# Designing a minibinder for an Algoriphagus response regulator

A phenylalanine on a helix marks the site on this target, a response regulator from Algoriphagus. Aliphatic side chains lie beside it, with aspartates toward one end of the helix and lysines toward the other.

Target sequence: MGVNIFLLILTNMEFKLSEILIIDDDDAIKFVESKILRKMRFLKPIRFFKNGKEGLDFLRSRPLDPPSSFPRLILLDLHMPVLDGWGFLAEFDKLSDEIKSSYDVIIRTSSIDPEDRNRAINSPRIKDFMVKPLEYDLLLEIFVKHGFV

Starting minibinder, 87 residues: MTLKEKAIETIEALLEFIENTNMEDEEEIQEVVDGNEIDIIVDFINTKDLYEFGLIRKSFKNGGDKKEIAKDLKDYLEKLLEKVEKM

The two are predicted to dock like this:
């Protein structure tokens, strides 16, 4: 029995995110997550950065948008060259309140280190923590949990 | 034409492209790994199979051996075609 295209169309999700940034040095993971987001019908911009420094440089160089109704989501890896995920978060915390309030941060990582998980769940900056890659059902669950749909 | 039939035709077209070009130029490989065809067939690819394609694409982006990449793409698409035909 094939996929029922009419049922998928009738599940009309409106996303409450203006953009998604994927900060990860693994191009295969970025590819997978971007395709799953498109399969979910997330049609707003998805941007890719290969390390924390490139992500941070983008945030610093971005002209301030007029107040938008929806935040932007950062999908952040912890283990990256140049500037890792914890280094990114430390520099992110130094940005203006206007920039910081525009973004929600979710960590997803291959790390099984309990200290990484404990640090993440105790940080008010981090909305959620999970193991990558994010599969369709898990990503949808996260979006529902955090009011992004 | 059904979505399944379109996916099969798309996979077959990619296999024919690989066969006809030998995938010796970067532009030919890039057309397969970055082309719009993956978006046509994505509903028939589970996360594991997406990741396998992503690894081949990553190898290309990292300057991997073109002959190995071409072989890996052909093998991947032949396996995917069998899976989709059985759905």
């Amino acid at each position: 029995m094939g996929v029922n295209i009419f049922l998928l169309i009738l599940t009309n999700m409106e996303f409450k995110l203006s953009e998604i940034l994927i900060i990860d040095d693994d191009d295969a993971i970025k590819f997978v997550e971007s395709k799953i987001l498109r399969k979910m019908r997330f049609l707003k911009p998805i941007r890719f950065f290969k390390n924390g420094k490139e992500g941070l440089d983008f945030l610093r160089s971005r002209p301030l948008d007029p107040p938008s109704s929806f935040p932007r989501l950062i999908l952040l890896d912890l283990h990256m060259p140049v500037l890792d995920g914890w280094g990114f978060l430390a520099e992110f915390d130094k940005l203006s309140d206007e920039i910081k309030s525009s973004y929600d941060v979710i960590i997803r990582t291959s790390s099984i280190d309990p200290e990484d998980r404990n640090r993440a769940i105790n940080s008010p900056r981090i909305k959620d923590f999970m193991v990558k890659p994010l599969e369709y059902d898990l990503l949808l669950e996260i979006f529902v949990k955090h009011g992004f749909v | 034409m059904t979505l399944k039939e379109k996916a099969i035709e798309t996979i077959e077209a990619l296999l024919e492209f690989i066969e006809n070009t030998n995938m010796e130029d970067e532009e030919e490989i890039q057309e397969v790994v970055d082309g719009n065809e993956i978006d046509i067939i994505v509903d028939f690819i589970n996360t594991k199979d997406l990741y396998e394609f992503g690894l081949i694409r990553k190898s290309f982006k990292n300057g991997g051996d073109k002959k190995e990449i071409a072989k890996d793409l052909k093998d991947y698409l032949e396996k995917l075609l069998e899976k989709v035909e059985k759905m």

The phenylalanine is target F31, and the binder faces its helix with helices 3 and 4. All structures and outcomes here come from computed models, not measurements. Each design is made from the best one so far, called the reference, and compared with it. Substitutions are always in the binder.

## I to W at position 45, T to R at position 47

What happens when a loop residue and a nearby helix 4 residue both grow?

Prediction: The design is far inferior by the score. In the reference, I45 grazes target K39 and T47 rests against target E135. Arginine could in principle pair with that glutamate, but the model cannot place the new binder reliably, and either substitution may be responsible.

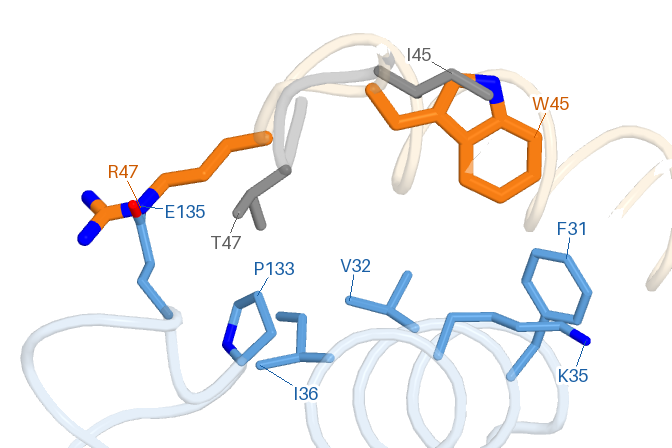
I to W at position 45 and T to R at position 47, overlaid on the reference pose, with old side chains gray, new ones orange and target residues, including K35, I36 and E135, blue. In every panel, a dashed line is a polar contact in that particular model; the discussion ignores those that don't recur across predictions.

## Y to L at position 51, L to P at position 55

How does helix 4 respond to trading a ring for leucine and taking in a proline?

Prediction: The pair is predicted to impair binding severely. Y51 covers target A28, I29 and V32, and L55 meets A28; with both replaced, the binder's position becomes uncertain. Leucine offers less surface than tyrosine, and proline probably distorts the helix.

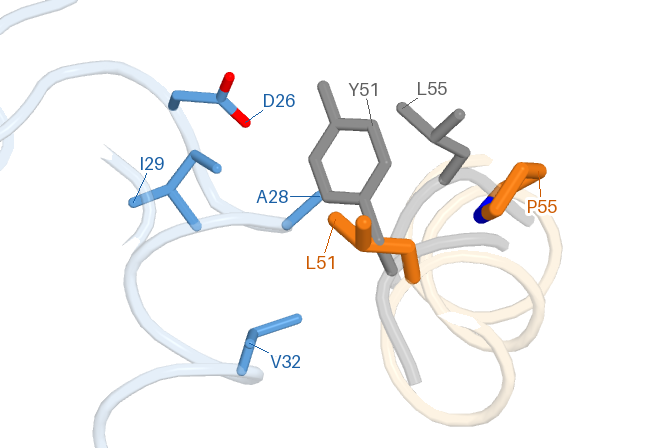
Y to L at position 51 and L to P at position 55, beside target A28, I29 and V32.

## L to V at position 50

Does one carbon fewer matter at this helix 4 position?

Prediction: The modelled interface deteriorates sharply. L50 lies against target V32 and K35, whereas the valine design finds no dependable placement. Valine is shorter and less suited to helices, so the cause may be lost reach, a less stable helix or both.

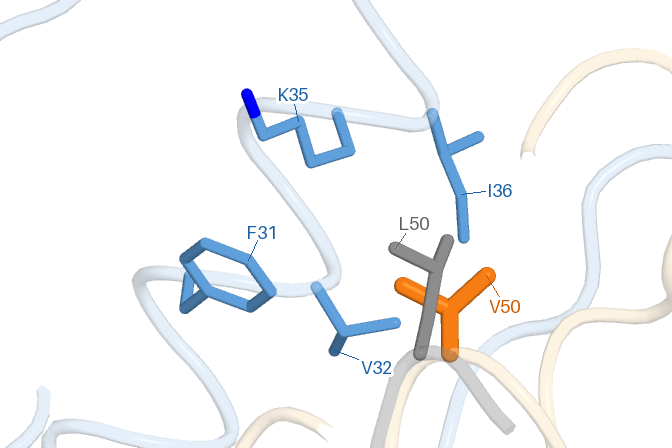
L to V at position 50, with target F31, V32, K35 and I36.

## I to V at position 38, D to N at position 39, Y to L at position 51

What do two conservative changes in helix 3 do alongside a leucine in helix 4?

Prediction: The design comes out behind. In the reference, I38 brushes target F31 and K35, D39 forms a salt bridge with K35, and Y51 covers the patch around target I29. The new contacts are uncertain, but losing the charge and losing the ring are both plausible costs.

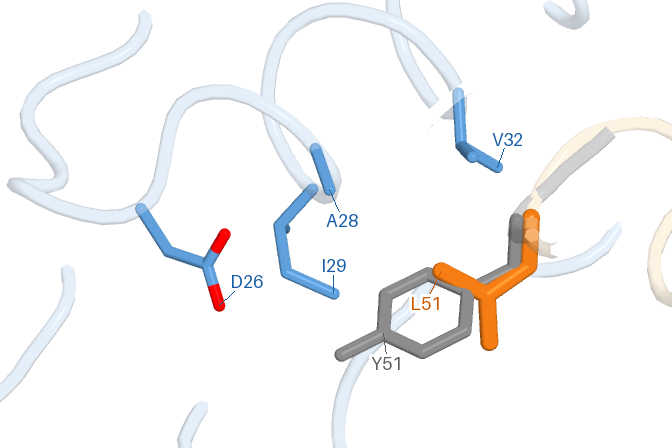
Y to L at position 51, facing target A28, I29 and V32.

## V to Q at position 42, L to W at position 50, Y to F at position 51, F to Y at position 53

What follows from adding polarity to helix 3 and changing the large side chains of helix 4?

Prediction: A much weaker binder is expected. V42 sits at the edge of target K35 and K39, while L50, Y51 and F53 together span the target helix from A28 to K35. No trustworthy complex emerges afterward. Tryptophan may crowd the interface, though its effect cannot be separated from the others.

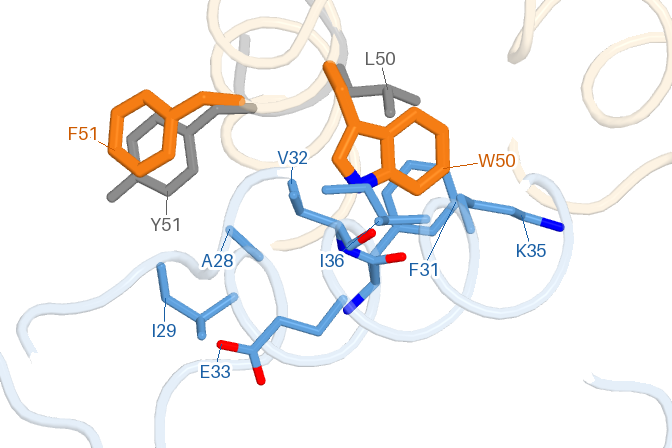
L to W at position 50 and Y to F at position 51, overlaid on the reference pose near target I29, V32 and K35.

## T to H at position 47

Can histidine stand in for threonine early in helix 4?

Prediction: The design falls far behind the reference. T47 touches target E135, and with histidine the model no longer settles on a binding arrangement. Together with the earlier arginine design, this suggests that the position suits a small side chain.

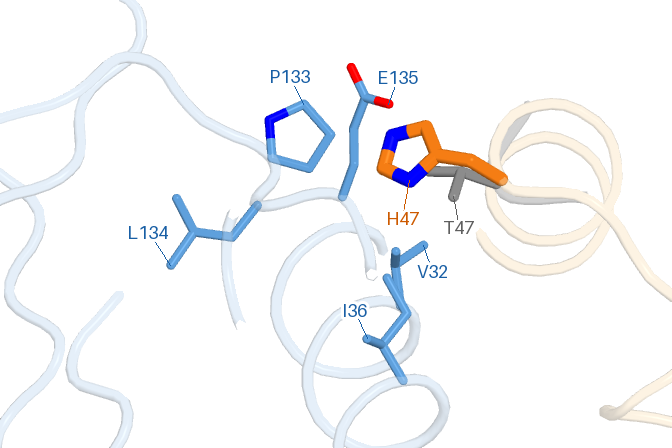
T to H at position 47, near target P133, L134 and E135.

## G to S at position 54, L to F at position 55

What if two neighbours in the middle of helix 4 are enlarged?

Prediction: Binding is predicted to be greatly impaired. G54 lies just within reach of target A28 and F31, and L55 leans on A28. The altered binder cannot be positioned with confidence, perhaps because a hydroxyl or a bulky ring fits poorly where the helices approach closely.

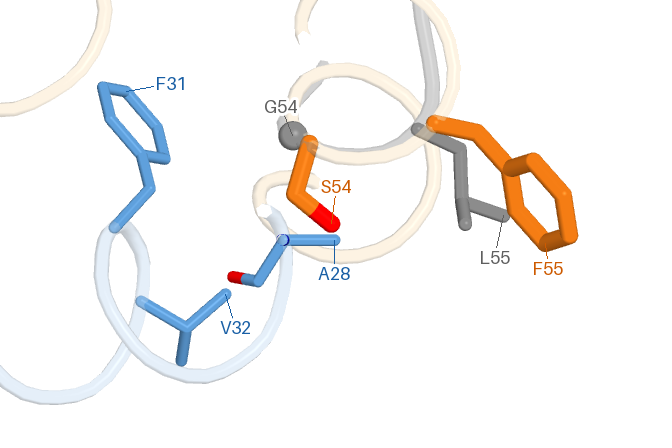
G to S at position 54 and L to F at position 55, overlaid on the reference pose with target A28, F31 and V32.

## I to L at position 45

Does moving a side-chain branch in the loop make a difference?

Prediction: The substitution is predicted to improve binding. Where I45 only skims target K39, L45 makes a backbone hydrogen bond to it. Leucine branches farther from the main chain, which may let the loop adopt a shape suited to that bond. This design becomes the reference.

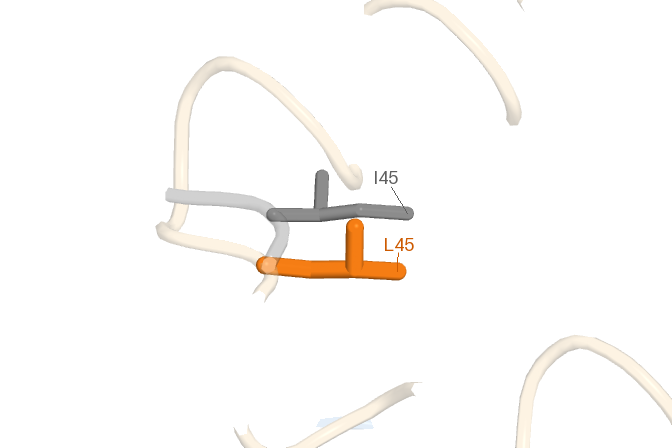
I to L at position 45, with no target residue near enough to be drawn.

## D to N at position 39, L to P at position 45, F to L at position 53, R to L at position 57

How does the binder fare with changes spread across helix 3, the loop and helix 4?

Prediction: It is markedly inferior by the score. The substitutions affect D39's salt bridge to target K35, L45's hydrogen bond to target K39, and the contacts of F53 and R57 with target F31. The resulting complex is too uncertain to interpret. Proline lacks a backbone NH and restricts the loop, making it one suspect among several.

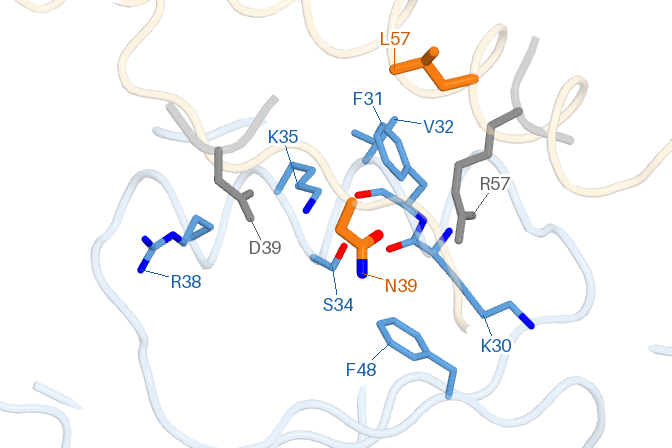
D to N at position 39 and R to L at position 57, overlaid on the reference pose near target F31, K35 and R38.

## G to L at position 54, L to E at position 55

What comes of placing a leucine and an acid side by side in helix 4?

Prediction: The modelled interface deteriorates greatly. In this reference both original residues lightly touch target A28, and G54 also borders F31; their replacements yield no reliable fit. Leucine may be too large for the gap, and glutamate may be repelled by target D26 and D27.

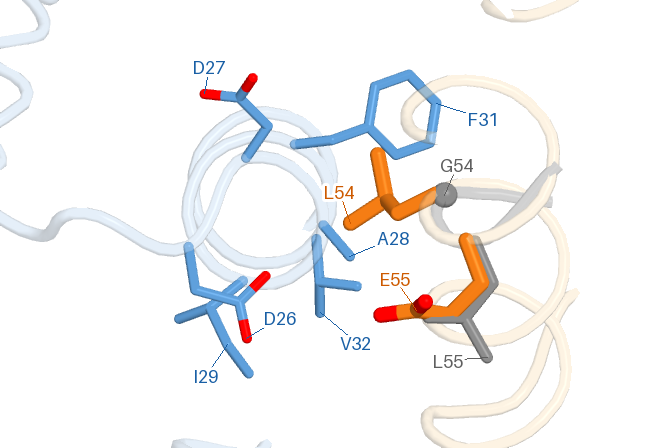
G to L at position 54 and L to E at position 55, overlaid on the reference pose with target D26, D27, A28 and F31.

## D to S at position 25, G to A at position 54

What is the effect of a loop serine and one added methyl group on helix 4?

Prediction: The design comes out ahead and becomes the reference. A54 nestles against target A28 and F31, which glycine hardly reaches, while position 25 has no lasting target contact in either form. Elsewhere, I38 loses its packing with target K35, V42 with K39, and Y51 with A28. The methyl may fill a small gap, but neither substitution is tested alone.

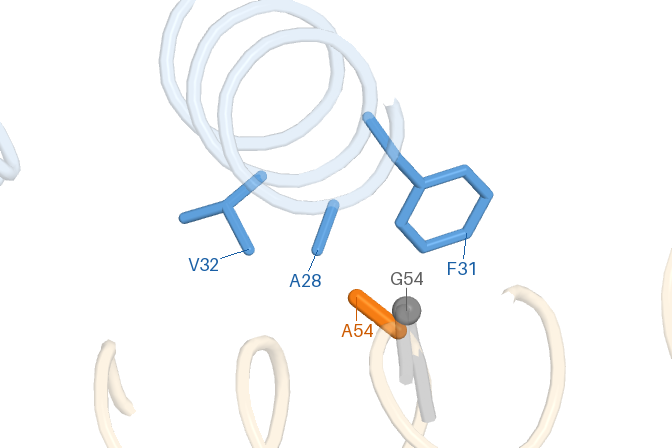
G to A at position 54, opposite target A28, F31 and V32.

## A to N at position 13, A to G at position 54, L to T at position 77

What if glycine returns while helices 1 and 5 each gain a polar residue?

Prediction: This design is superior by the score, and all three substitutions carry forward. G54 gives up alanine's closer fit to target A28 and F31, but I38, V42 and Y51 regain their lost packing. Positions 13 and 77 make no steady target contact before or after. Since opposite changes at position 54 both accompany gains, the contacts do not settle whether glycine or alanine is preferable.

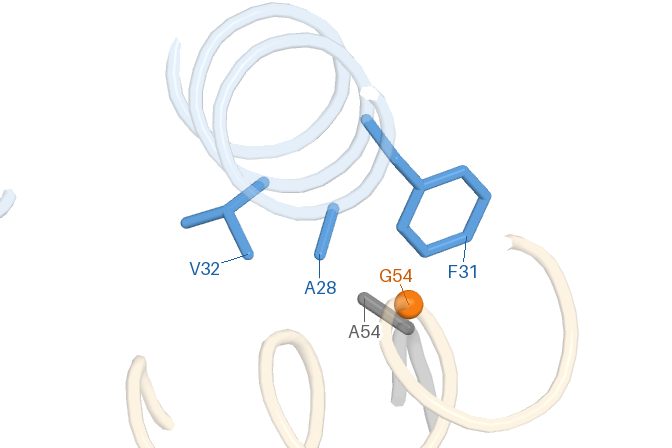
A to G at position 54, opposite target A28, F31 and V32.

## V to R at position 42

How does a long, positive side chain behave on helix 3?

Prediction: The design is expected to be a far weaker binder. V42 now sits against target K35 and K39, and arginine leaves the model without a convincing complex. Valine can meet the hydrocarbon stems of these lysines, whereas arginine probably brings crowding and charge repulsion.

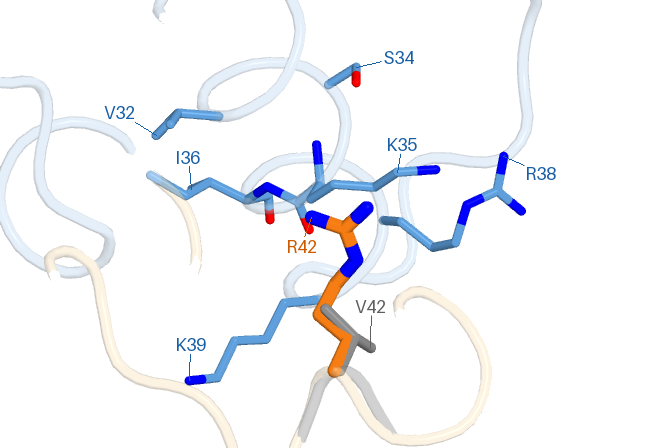
V to R at position 42, overlaid on the reference pose near target K35, R38 and K39.

## K to F at position 6, E to D at position 26, R to L at position 57, E to Q at position 68

What happens when a leucine in helix 4 joins substitutions in helices 1, 2 and 5?

Prediction: The modelled interface improves, and this design becomes the reference. Only position 57 is in steady contact: arginine meets target F31, and leucine meets both F31 and D27. Binder K58 gains packing against target D26, as does K61 against D27, while binder D39 loses its packing and salt bridge with target R38. Leucine's nonpolar surface plausibly suits the ring, though the other substitutions may contribute.

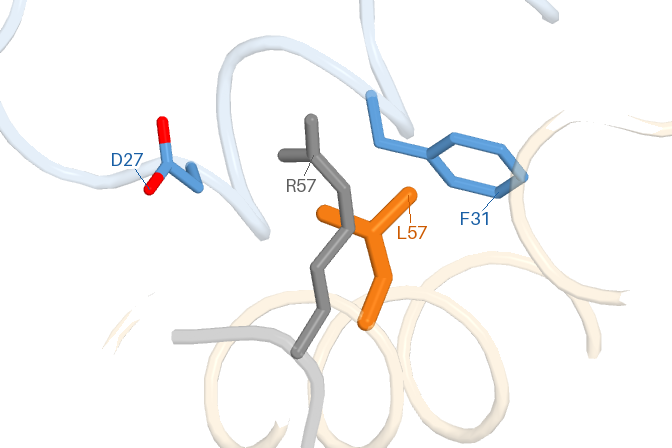
R to L at position 57, beside target D27 and F31.

## I to W at position 38, L to W at position 45, L to Y at position 57, K to N at position 61

What do three aromatic residues and an asparagine bring to the binding face?

Prediction: The design comes out far behind. I38 contacts target F31 and K35, but W38 makes no stable contact; W45 reaches those residues instead and keeps the backbone bond to target K39. Y57 retains leucine's partners, N61 turns a packing contact with target D27 into a hydrogen bond, and K58 loses packing with target D26. These contacts do not readily explain so large a drop.

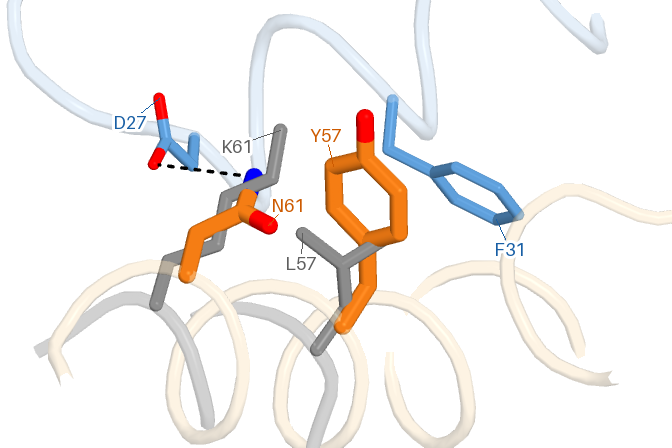
L to Y at position 57 and K to N at position 61, with target D27 and F31.

## K to D at position 58

What does reversing a charge on helix 4 do?

Prediction: It is predicted to impair binding. K58 lies along target D26, D27 and A28 and forms a salt bridge with that D26. Aspartate still touches D27 but puts negative charge close to both target acids, probably replacing attraction with repulsion.

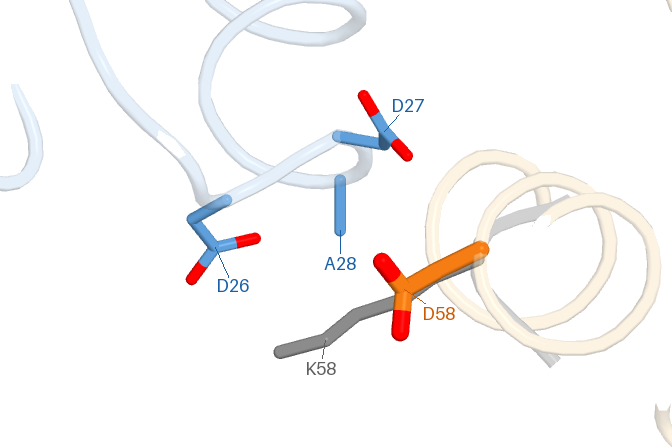
K to D at position 58, near target D26, D27 and A28.

## K to A at position 58

How does a small, neutral residue do at the same position?

Prediction: The design is inferior to the reference by the score. Alanine loses the salt bridge to target D26 and only grazes D27 and A28, although binder L50 gains contact with target V32. Because alanine adds no repulsion, the result suggests that lysine's charge and reach are useful in themselves.

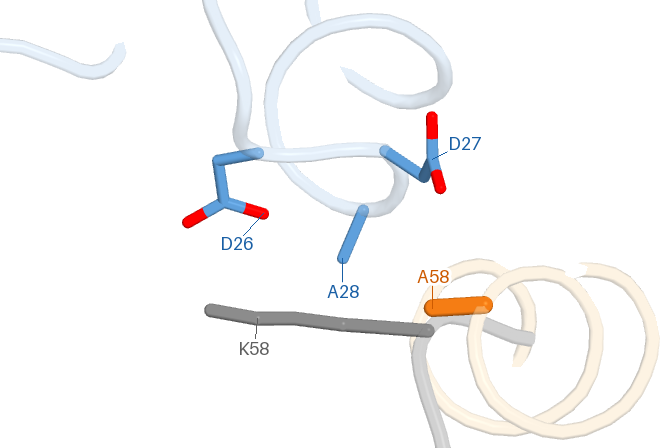
K to A at position 58, near target D26, D27 and A28.

## What this target wants from a binder

The best design overall is the reference that introduces F6, D26, L57 and Q68 into the binder. It also carries N13, S25, L45 and T77, is predicted to bind far better than the start, and has a confidently modelled interface.

Its sequence: MTLKEFAIETIENLLEFIENTNMESDEEIQEVVDGNEIDIIVDFLNTKDLYEFGLILKSFKNGGDKKQIAKDLKDYTEKLLEKVEKM

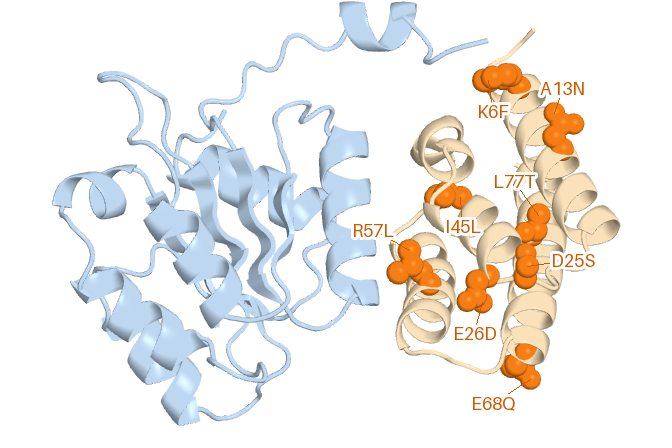
The whole final complex, with the target pale blue, the binder pale orange and side chains that differ from the start as orange spheres.

The predictions favor a largely nonpolar centre on helix 4, with Y51 over target A28, I29 and V32, F53 and L57 against target F31, and L50 against target K35. Position 54 appears to need glycine or alanine, and a small threonine suits position 47 beside target E135. On helix 3, aliphatic I38 and V42 together cover target F31, K35 and K39, and leucine at loop position 45 allows a backbone bond to K39.

Around this centre, the predictions favor complementary charge. Binder K58 pairs with target D26, and K61 lies against target D27. At the basic end of the site, binder D39 and D43 form salt bridges with target K35 and R41, respectively.

Single substitutions argue against arginine at 42, histidine at 47, valine at 50, and aspartate or alanine at 58. Less directly, the combined designs argue against prolines in the binding loop or helix, residues larger than alanine at 54, and extra bulky rings on the binding face.